A leucine on a β-strand stood out in this binding site, offering a hydrophobic side chain between a helix bearing polar residues and a neighboring strand. The target was a DUF4388 domain-containing protein from unclassified Planctomycetota, and the binder was a nanobody (VHH) of 115 residues.

Target sequence: MPTLTRTAPALALDTEALYDLLMTAQTADKVTLLFRDGRILTGALLFNHFKGTGRLINVEEESSLDFAIGELRDVKL

Starting nanobody: QLQLVESGGGLVQAGGSMRLSCAASRNIIDLNMGWHRQAPGKQRELVAKIFNIPINYADSVKGRFTISRDNTKNTVYLQMNSLKVEDTAVYYCAAGDPYTLGLYWGQGTQVTVSS

A model of the two together, with the target as the first chain:
């Protein structure tokens, strides 16, 4: 799939900004992750700040997705 | 790998107070600890969550409930004051481990608030 340009065009969040958002989001009920490939997913967040990896968990559906920070373009609380 | 056991639930009159405890089978200092609740016919909802610095409460419990932890006892607490009938639910302790990316749940403790 070629890159879709449906992201917010005025904000190219760098790794430091994404990192700060993910650290802040650790106590949020739900977090929305906007992926560079266009996926938009919401769930509970676990984030390993040493490895830059995380897990987004949908408790109701008993499902989860592992991700690396480099896969993200934005984080919404 | 991580076991959580809730206690302290029971029957309480509206306006009363109750304290829930959650004993963990290991050190909790680096874990995201929280309380959720599920009332009959409703989805499970976050009540309170604590990590190192940030604490988060559901709007419906702010000012009435306080989450805290005692790392020397590997225990997390939920102090519930000014209880309402609407607070009636099974209360679950949850622990998130950011290093292993594991999420763990207790078995739940019933809280019933009578008018």
């Amino acid at each position: 799939m070629p890159t879709l340009t449906r992201t917010a065009p005025a904000l190219a969040l760098d790794t430091e900004a994404l990192y700060d958002l993910l650290m802040t989001a650790q106590t949020a009920d739900k977090v929305t992750l906007l992926f560079r490939d266009g996926r938009i997913l919401t769930g509970a967040l676990l984030f390993n700040h040493f490895k830059g990896t995380g897990r987004l968990i949908n408790v109701e559906e008993e499902s989860s997705l592992d991700f690396a920070i480099g896969e993200l373009r934005d984080v919404k609380l | 790998q991580l076991q959580l056991v809730e206690s302290g639930g029971g029957l309480v009159q509206a306006g009363g107070s109750m304290r829930l405890s959650c004993a963990a089978s290991r050190n909790i200092i680096d874990l995201n600890m929280g309380w959720h609740r599920q009332a009959p016919g409703k989805q499970r909802e976050l009540v309170a969550k604590i990590f190192n610095i940030p604490i988060n409460y559901a709007d419906s419990v702010k000012g009435r409930f306080t989450i805290s932890r005692d790392n020397t006892k590997n225990t997390v607490y939920l102090q519930m004051n000014s209880l309402k009938v609407e607070d009636t639910a099974v209360y679950y302790c949850a622990a998130g481990d950011p290093y292993t990316l594991g999420l763990y749940w207790g078995q739940g403790t019933q809280v019933t608030v009578s008018s």

The structures and binding changes described here were predicted by a computational model, and none was observed experimentally. Numbering runs sequentially along each chain and follows no antibody scheme.

At the start, the nanobody's CDR2 loop met the helix at target Q26 and T27, while CDR3 lay across the strands carrying target L46, N48, G54, R55 and I57. Framework residues reached target D29 and V59. Each candidate was made by mutating the best design so far.

## Candidate 1: F51Q

The mutation F51Q replaced a CDR2 phenylalanine that rested against target Q26. Predicted binding was reduced, and the starting design was retained. The candidate could not be placed reliably on the target, so the glutamine's contacts were unknown. Losing the ring's contact may have mattered in this background.

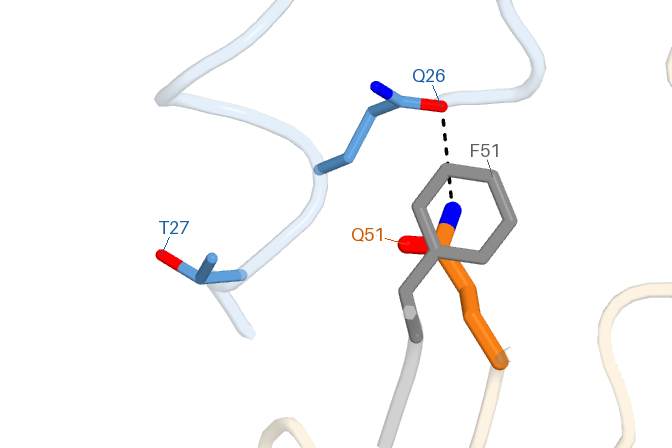
F51Q beside target Q26 and T27, with the old side chain in gray, the new one in orange and target residues in blue. Throughout, dashed lines are the polar contacts of just the one model drawn; only those that persist from model to model count as bonds in the text.

## Candidate 2: G102D

In CDR3, G102D put aspartate in place of a glycine that only grazed target L46 and R55. The candidate underperformed severely in silico and was discarded. No dependable binding geometry emerged. Although an acid near an arginine can look attractive, there may have been no room for a side chain, or the loop may have needed backbone angles that favor glycine.

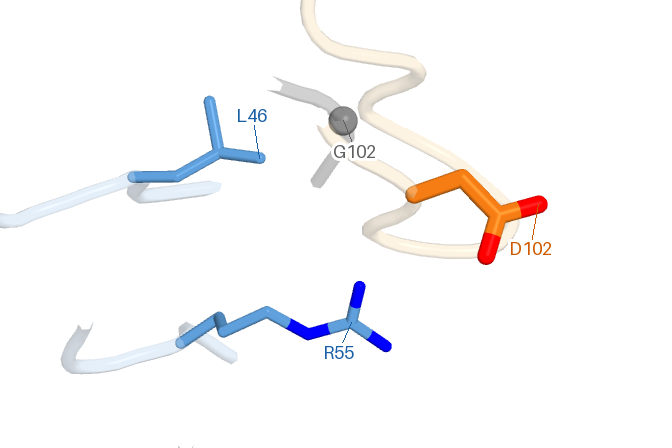
G102D with target L46 and R55.

## Candidate 3: N32I and F51L

N32I changed a CDR1 asparagine in marginal contact with target Q26, L45 and L46, while F51L shrank the side chain lying against Q26. Together they were computed to be favorable, and both were carried forward.

Binder I32 now leaned on target Q26, L51 made no consistent contact, and binder K49 gained a hydrogen bond to the backbone of target A28. Isoleucine may have suited the nonpolar stem of the glutamine, but neither mutation could be credited alone.

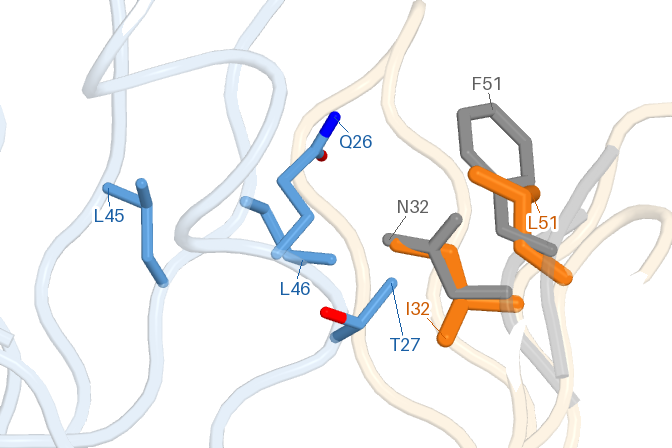
N32I and F51L with target Q26, T27, L45 and L46.

## Candidate 4: Y99D and G102Q

This candidate combined Y99D with G102Q in CDR3. The tyrosine had touched target F50 and hydrogen-bonded through its backbone to N48, and the glycine had skimmed target L46 and R55. Predicted binding was greatly reduced, so neither mutation was kept.

D99 lost the hydrogen bond and only brushed target N48 and K51, Q102 added no firm contact, and binder L101 came away from target F47. Replacing the glycine was a plausible cause, given G102D, although the paired mutations left this unresolved.

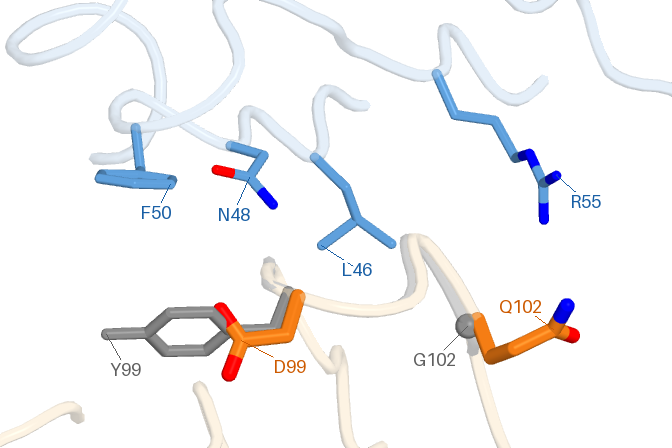
Y99D and G102Q with target L46, N48, F50 and R55.

## Candidate 5: L103F

L103F enlarged a CDR3 leucine that sat against target I57. The candidate outperformed its parent in silico and became the best design so far. The phenylalanine reached target L46 as well as I57, while binder P54 lost its contact with target T27. The broad ring probably covered more of the hydrophobic face of the strands.

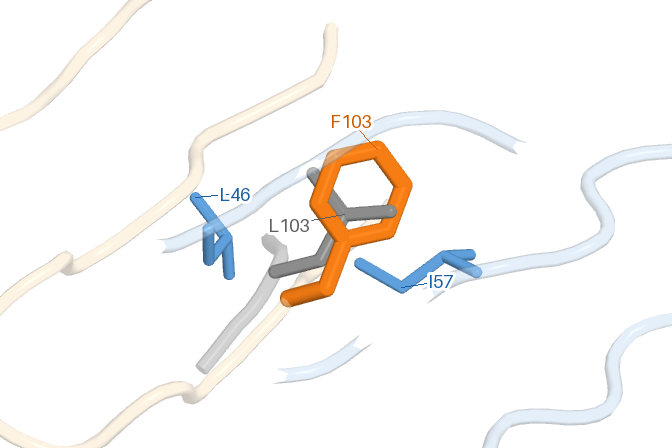
L103F beside target L46 and I57.

## Candidate 6: L101Q

L101Q altered a CDR3 leucine nestled among target L46, F47, T53, G54 and R55, with its backbone hydrogen-bonded to R55. The mutation was computed to be highly unfavorable, and leucine stayed.

Glutamine preserved the backbone bond and added hydrogen bonds to target T53, D66 and the backbone of G54, but it gave up the packing against L46 and F47. The new bonds apparently did not repay that loss. A polar group must shed water to enter an interface, so extra hydrogen bonds need not bring a net gain.

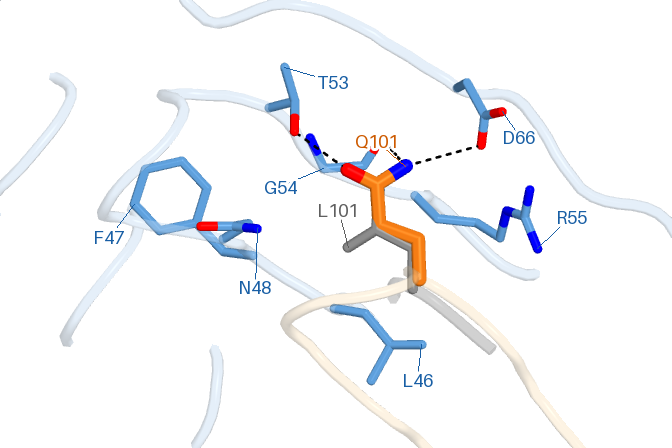
L101Q among target L46, F47, N48, T53, G54, R55 and D66.

## Candidate 7: P54G

P54G removed a CDR2 proline that no longer touched the target consistently. Predicted binding was improved, and the mutation was carried forward. The glycine made no lasting contact either, but binder K49 and L51 now settled against target T27. The effect was probably indirect, with a freer backbone letting nearby residues fit the helix more closely.

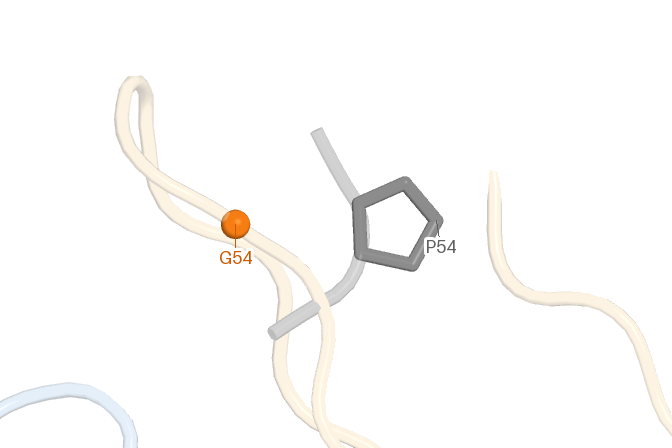
P54G, with the old binder overlaid on the new pose and no target residue near enough to draw.

## Candidate 8: F103L

F103L restored the original leucine at a position where phenylalanine now contacted only target I57. Predicted binding was essentially unchanged, and F103 remained. Leucine touched I57 too. The ring's earlier contact with target L46 was absent in this background, which may explain why its advantage had faded.

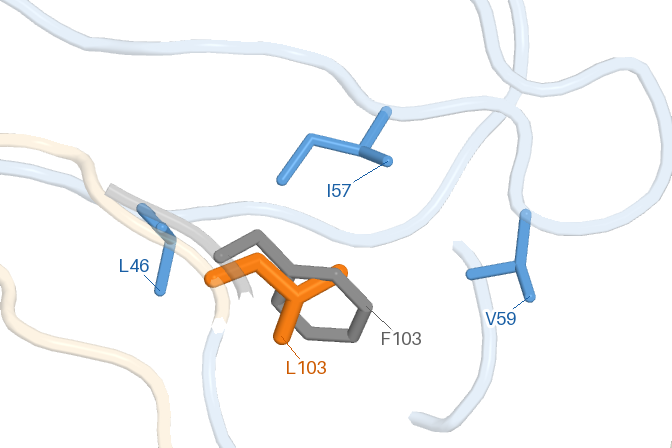
F103L with target L46, I57 and V59.

## Candidate 9: I53L and G96V

I53L changed a CDR2 residue resting on target T27, and G96V added a branched side chain to a CDR3 glycine in faint contact with target L46. The pair underperformed in silico by a wide margin and was dropped. The predicted complex was too uncertain to assign contacts. Valine may have crowded the base of CDR3, though its effect could not be separated from that of I53L.

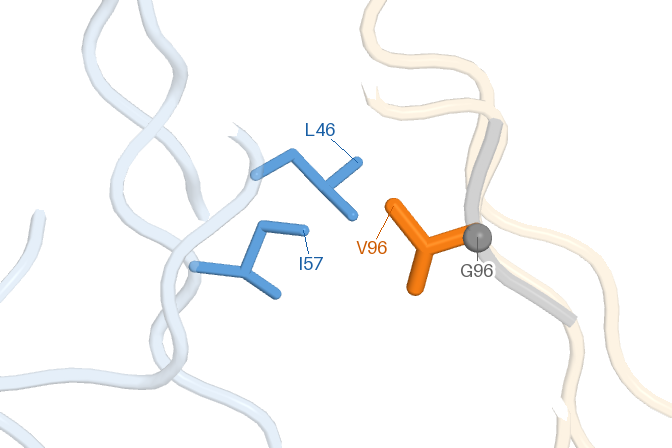
G96V near target L46 and I57, with the variant overlaid on the earlier design's pose.

## Candidate 10: G102I

G102I placed a hydrophobic side chain on the CDR3 glycine at the edge of target L46 and R55. Predicted binding was sharply reduced, and glycine was retained.

The nanobody shifted on the target, I102 found no stable partner, and contact was lost between binder L51 and target T27 and between binder F103 and target I57. Acidic, polar and hydrophobic replacements had now all appeared in poorly ranked candidates, suggesting a need for glycine's small size or backbone freedom.

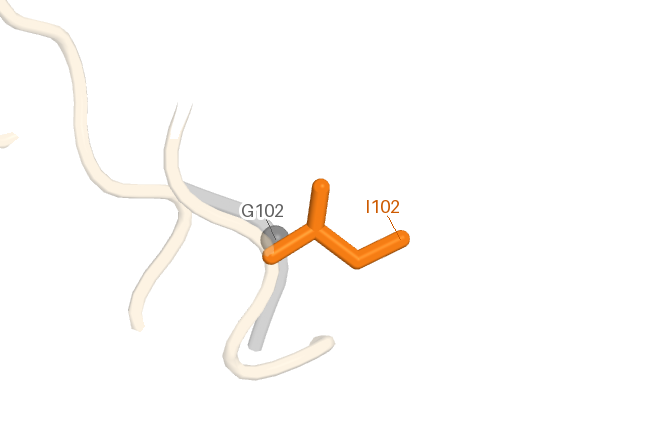
G102I, with the old binder overlaid on the new pose and no target residue within drawing range.

## Candidate 11: I53Y

I53Y exchanged the CDR2 isoleucine lying against target T27 for tyrosine. The mutation was computed to be roughly neutral and was not adopted. Tyrosine made no persistent contact with the target, which suggested that the isoleucine's contact contributed little.

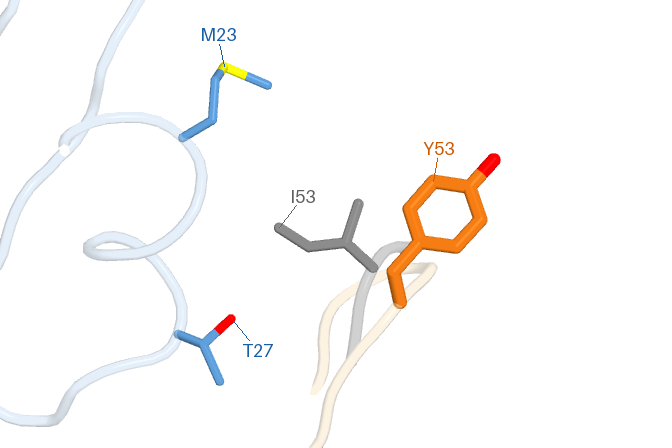
I53Y with target M23 and T27.

## Candidate 12: L51N

L51N introduced a small amide where the CDR2 leucine touched target Q26 and T27. The candidate performed about as well in silico as the best design so far, which kept its leucine. Asparagine held on to T27 but not Q26, and binder I53 gained contact with target M23, perhaps in compensation. Position 51 could thus accept a polar residue here, so polarity alone was unlikely to explain the F51Q result.

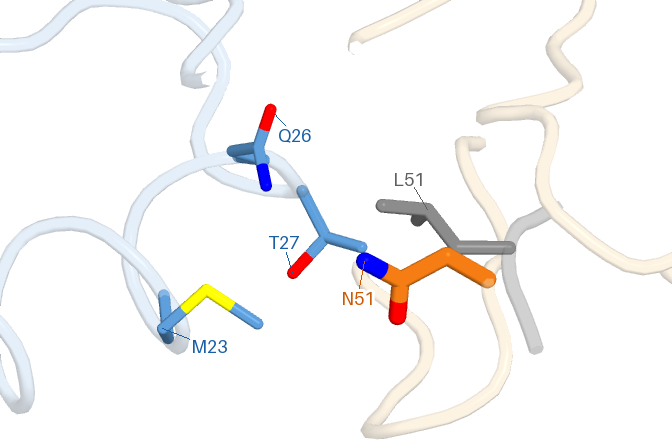
L51N with target M23, Q26 and T27.

## Candidate 13: D97I

D97I replaced a CDR3 aspartate that made only glancing contact with target L46. It was computed to be strongly unfavorable and was set aside. The candidate had no trustworthy placement, and the aspartate's slight contact did not explain so large an effect. The residue may have helped to shape the loop.

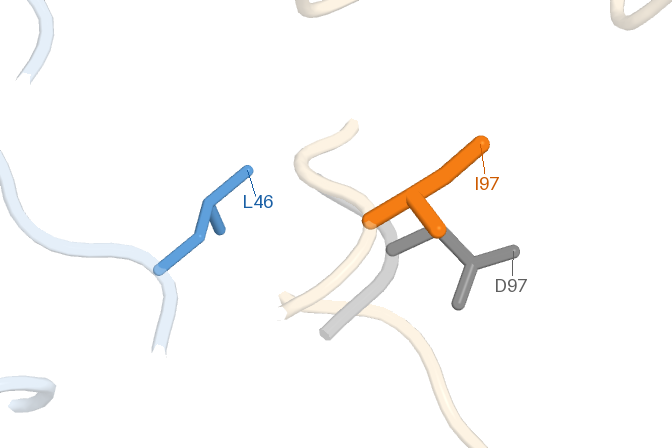
D97I near target L46, with the variant overlaid on the earlier design's pose.

## Candidate 14: Y99N

Y99N removed the ring from a CDR3 residue whose remaining contact was a backbone hydrogen bond to target N48. This left predicted binding about unchanged, and tyrosine stayed. Asparagine made the same bond, probably because an interaction through the main chain asked little of the side chain.

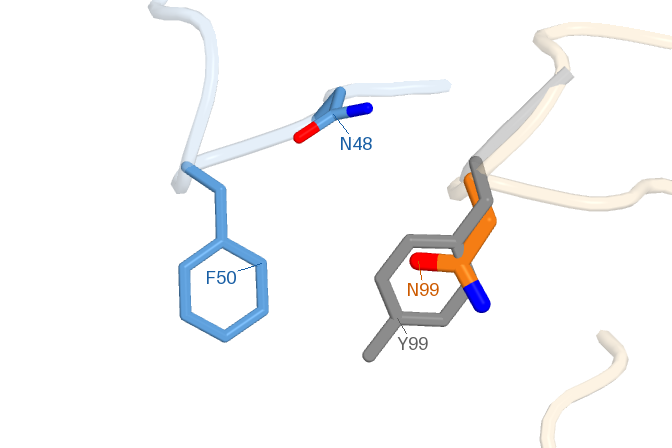
Y99N beside target N48 and F50.

## Candidate 15: Y99E and F103L

Y99E put an acid at the position bonded to target N48, and F103L trimmed the side chain against target I57. The combination was computed to be about neutral and was not carried forward. Both contacts survived. Tolerance of glutamate suggested that negative charge at position 99 was not, by itself, behind the poor showing of Y99D with G102Q.

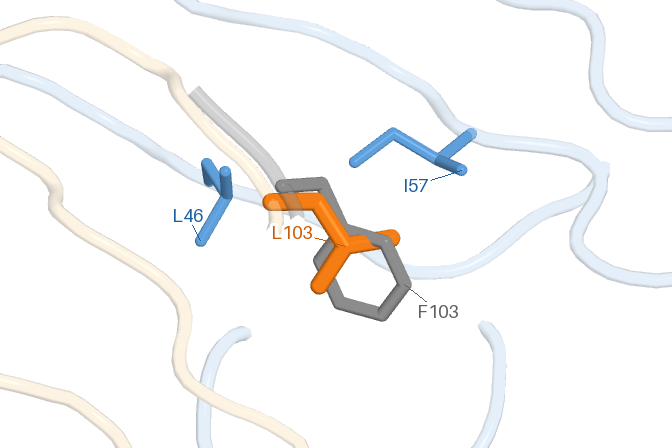
F103L with target L46 and I57.

## Candidate 16: L101D

L101D placed a charge where the CDR3 leucine lay against target L46, G54 and R55 and bonded through its backbone to R55. The candidate underperformed heavily in silico and was rejected. No reliable complex was predicted. As with glutamine, lost hydrophobic packing was the likely cause, perhaps compounded by the cost of burying a carboxylate.

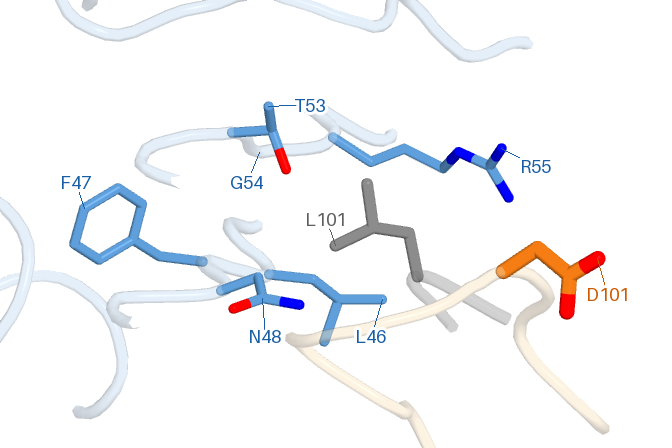
L101D among target L46, F47, N48, T53, G54 and R55, with the variant overlaid on the earlier design's pose.

## The resulting design

The best design overall was candidate 7, which carried N32I, F51L, P54G and L103F. It far outperformed the starting nanobody in silico, and its interface was predicted with confidence.

Final sequence: QLQLVESGGGLVQAGGSMRLSCAASRNIIDLIMGWHRQAPGKQRELVAKILNIGINYADSVKGRFTISRDNTKNTVYLQMNSLKVEDTAVYYCAAGDPYTLGFYWGQGTQVTVSS

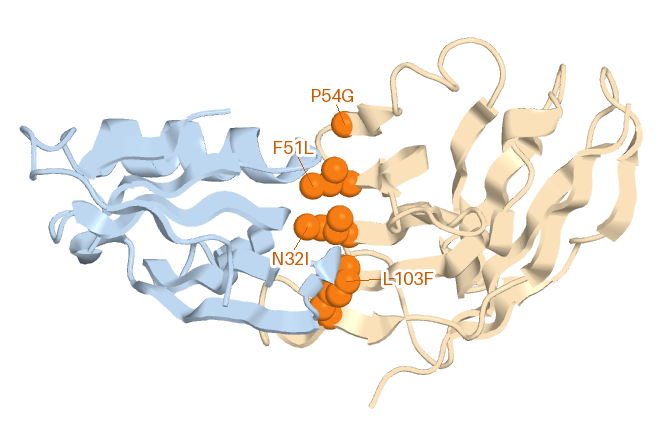
The whole final complex, with the target in pale blue, the binder in pale orange and side chains that differ from the start as orange spheres.

## What the target wanted from a binder

On the strands, the predictions favored hydrophobic packing supported by backbone hydrogen bonds. Binder L101 was central, covering target L46, G54 and R55 and bonding to R55. Position 103 met target I57 with phenylalanine or, in the final background, leucine. Position 99 bonded to target N48 through its backbone and accepted tyrosine, asparagine or glutamate.

At the helix, the favored design set I32, L51 and I53 against target Q26 and T27, while binder K49 and N56 hydrogen-bonded to the target backbone from Q26 to A28. Glycine was preferred to proline at binder position 54, and positions 51 and 53 allowed some variation. Framework Q43, R44, L46 and W105 completed the interface around target D29, V59 and E60, but were never varied.

The predictions argued against a polar or charged residue at binder position 101, even one that added hydrogen bonds, and against replacing G102, D97 or, less certainly, G96. These last residues scarcely met the target, yet the modelled interface appeared to depend on the CDR3 shape they allowed.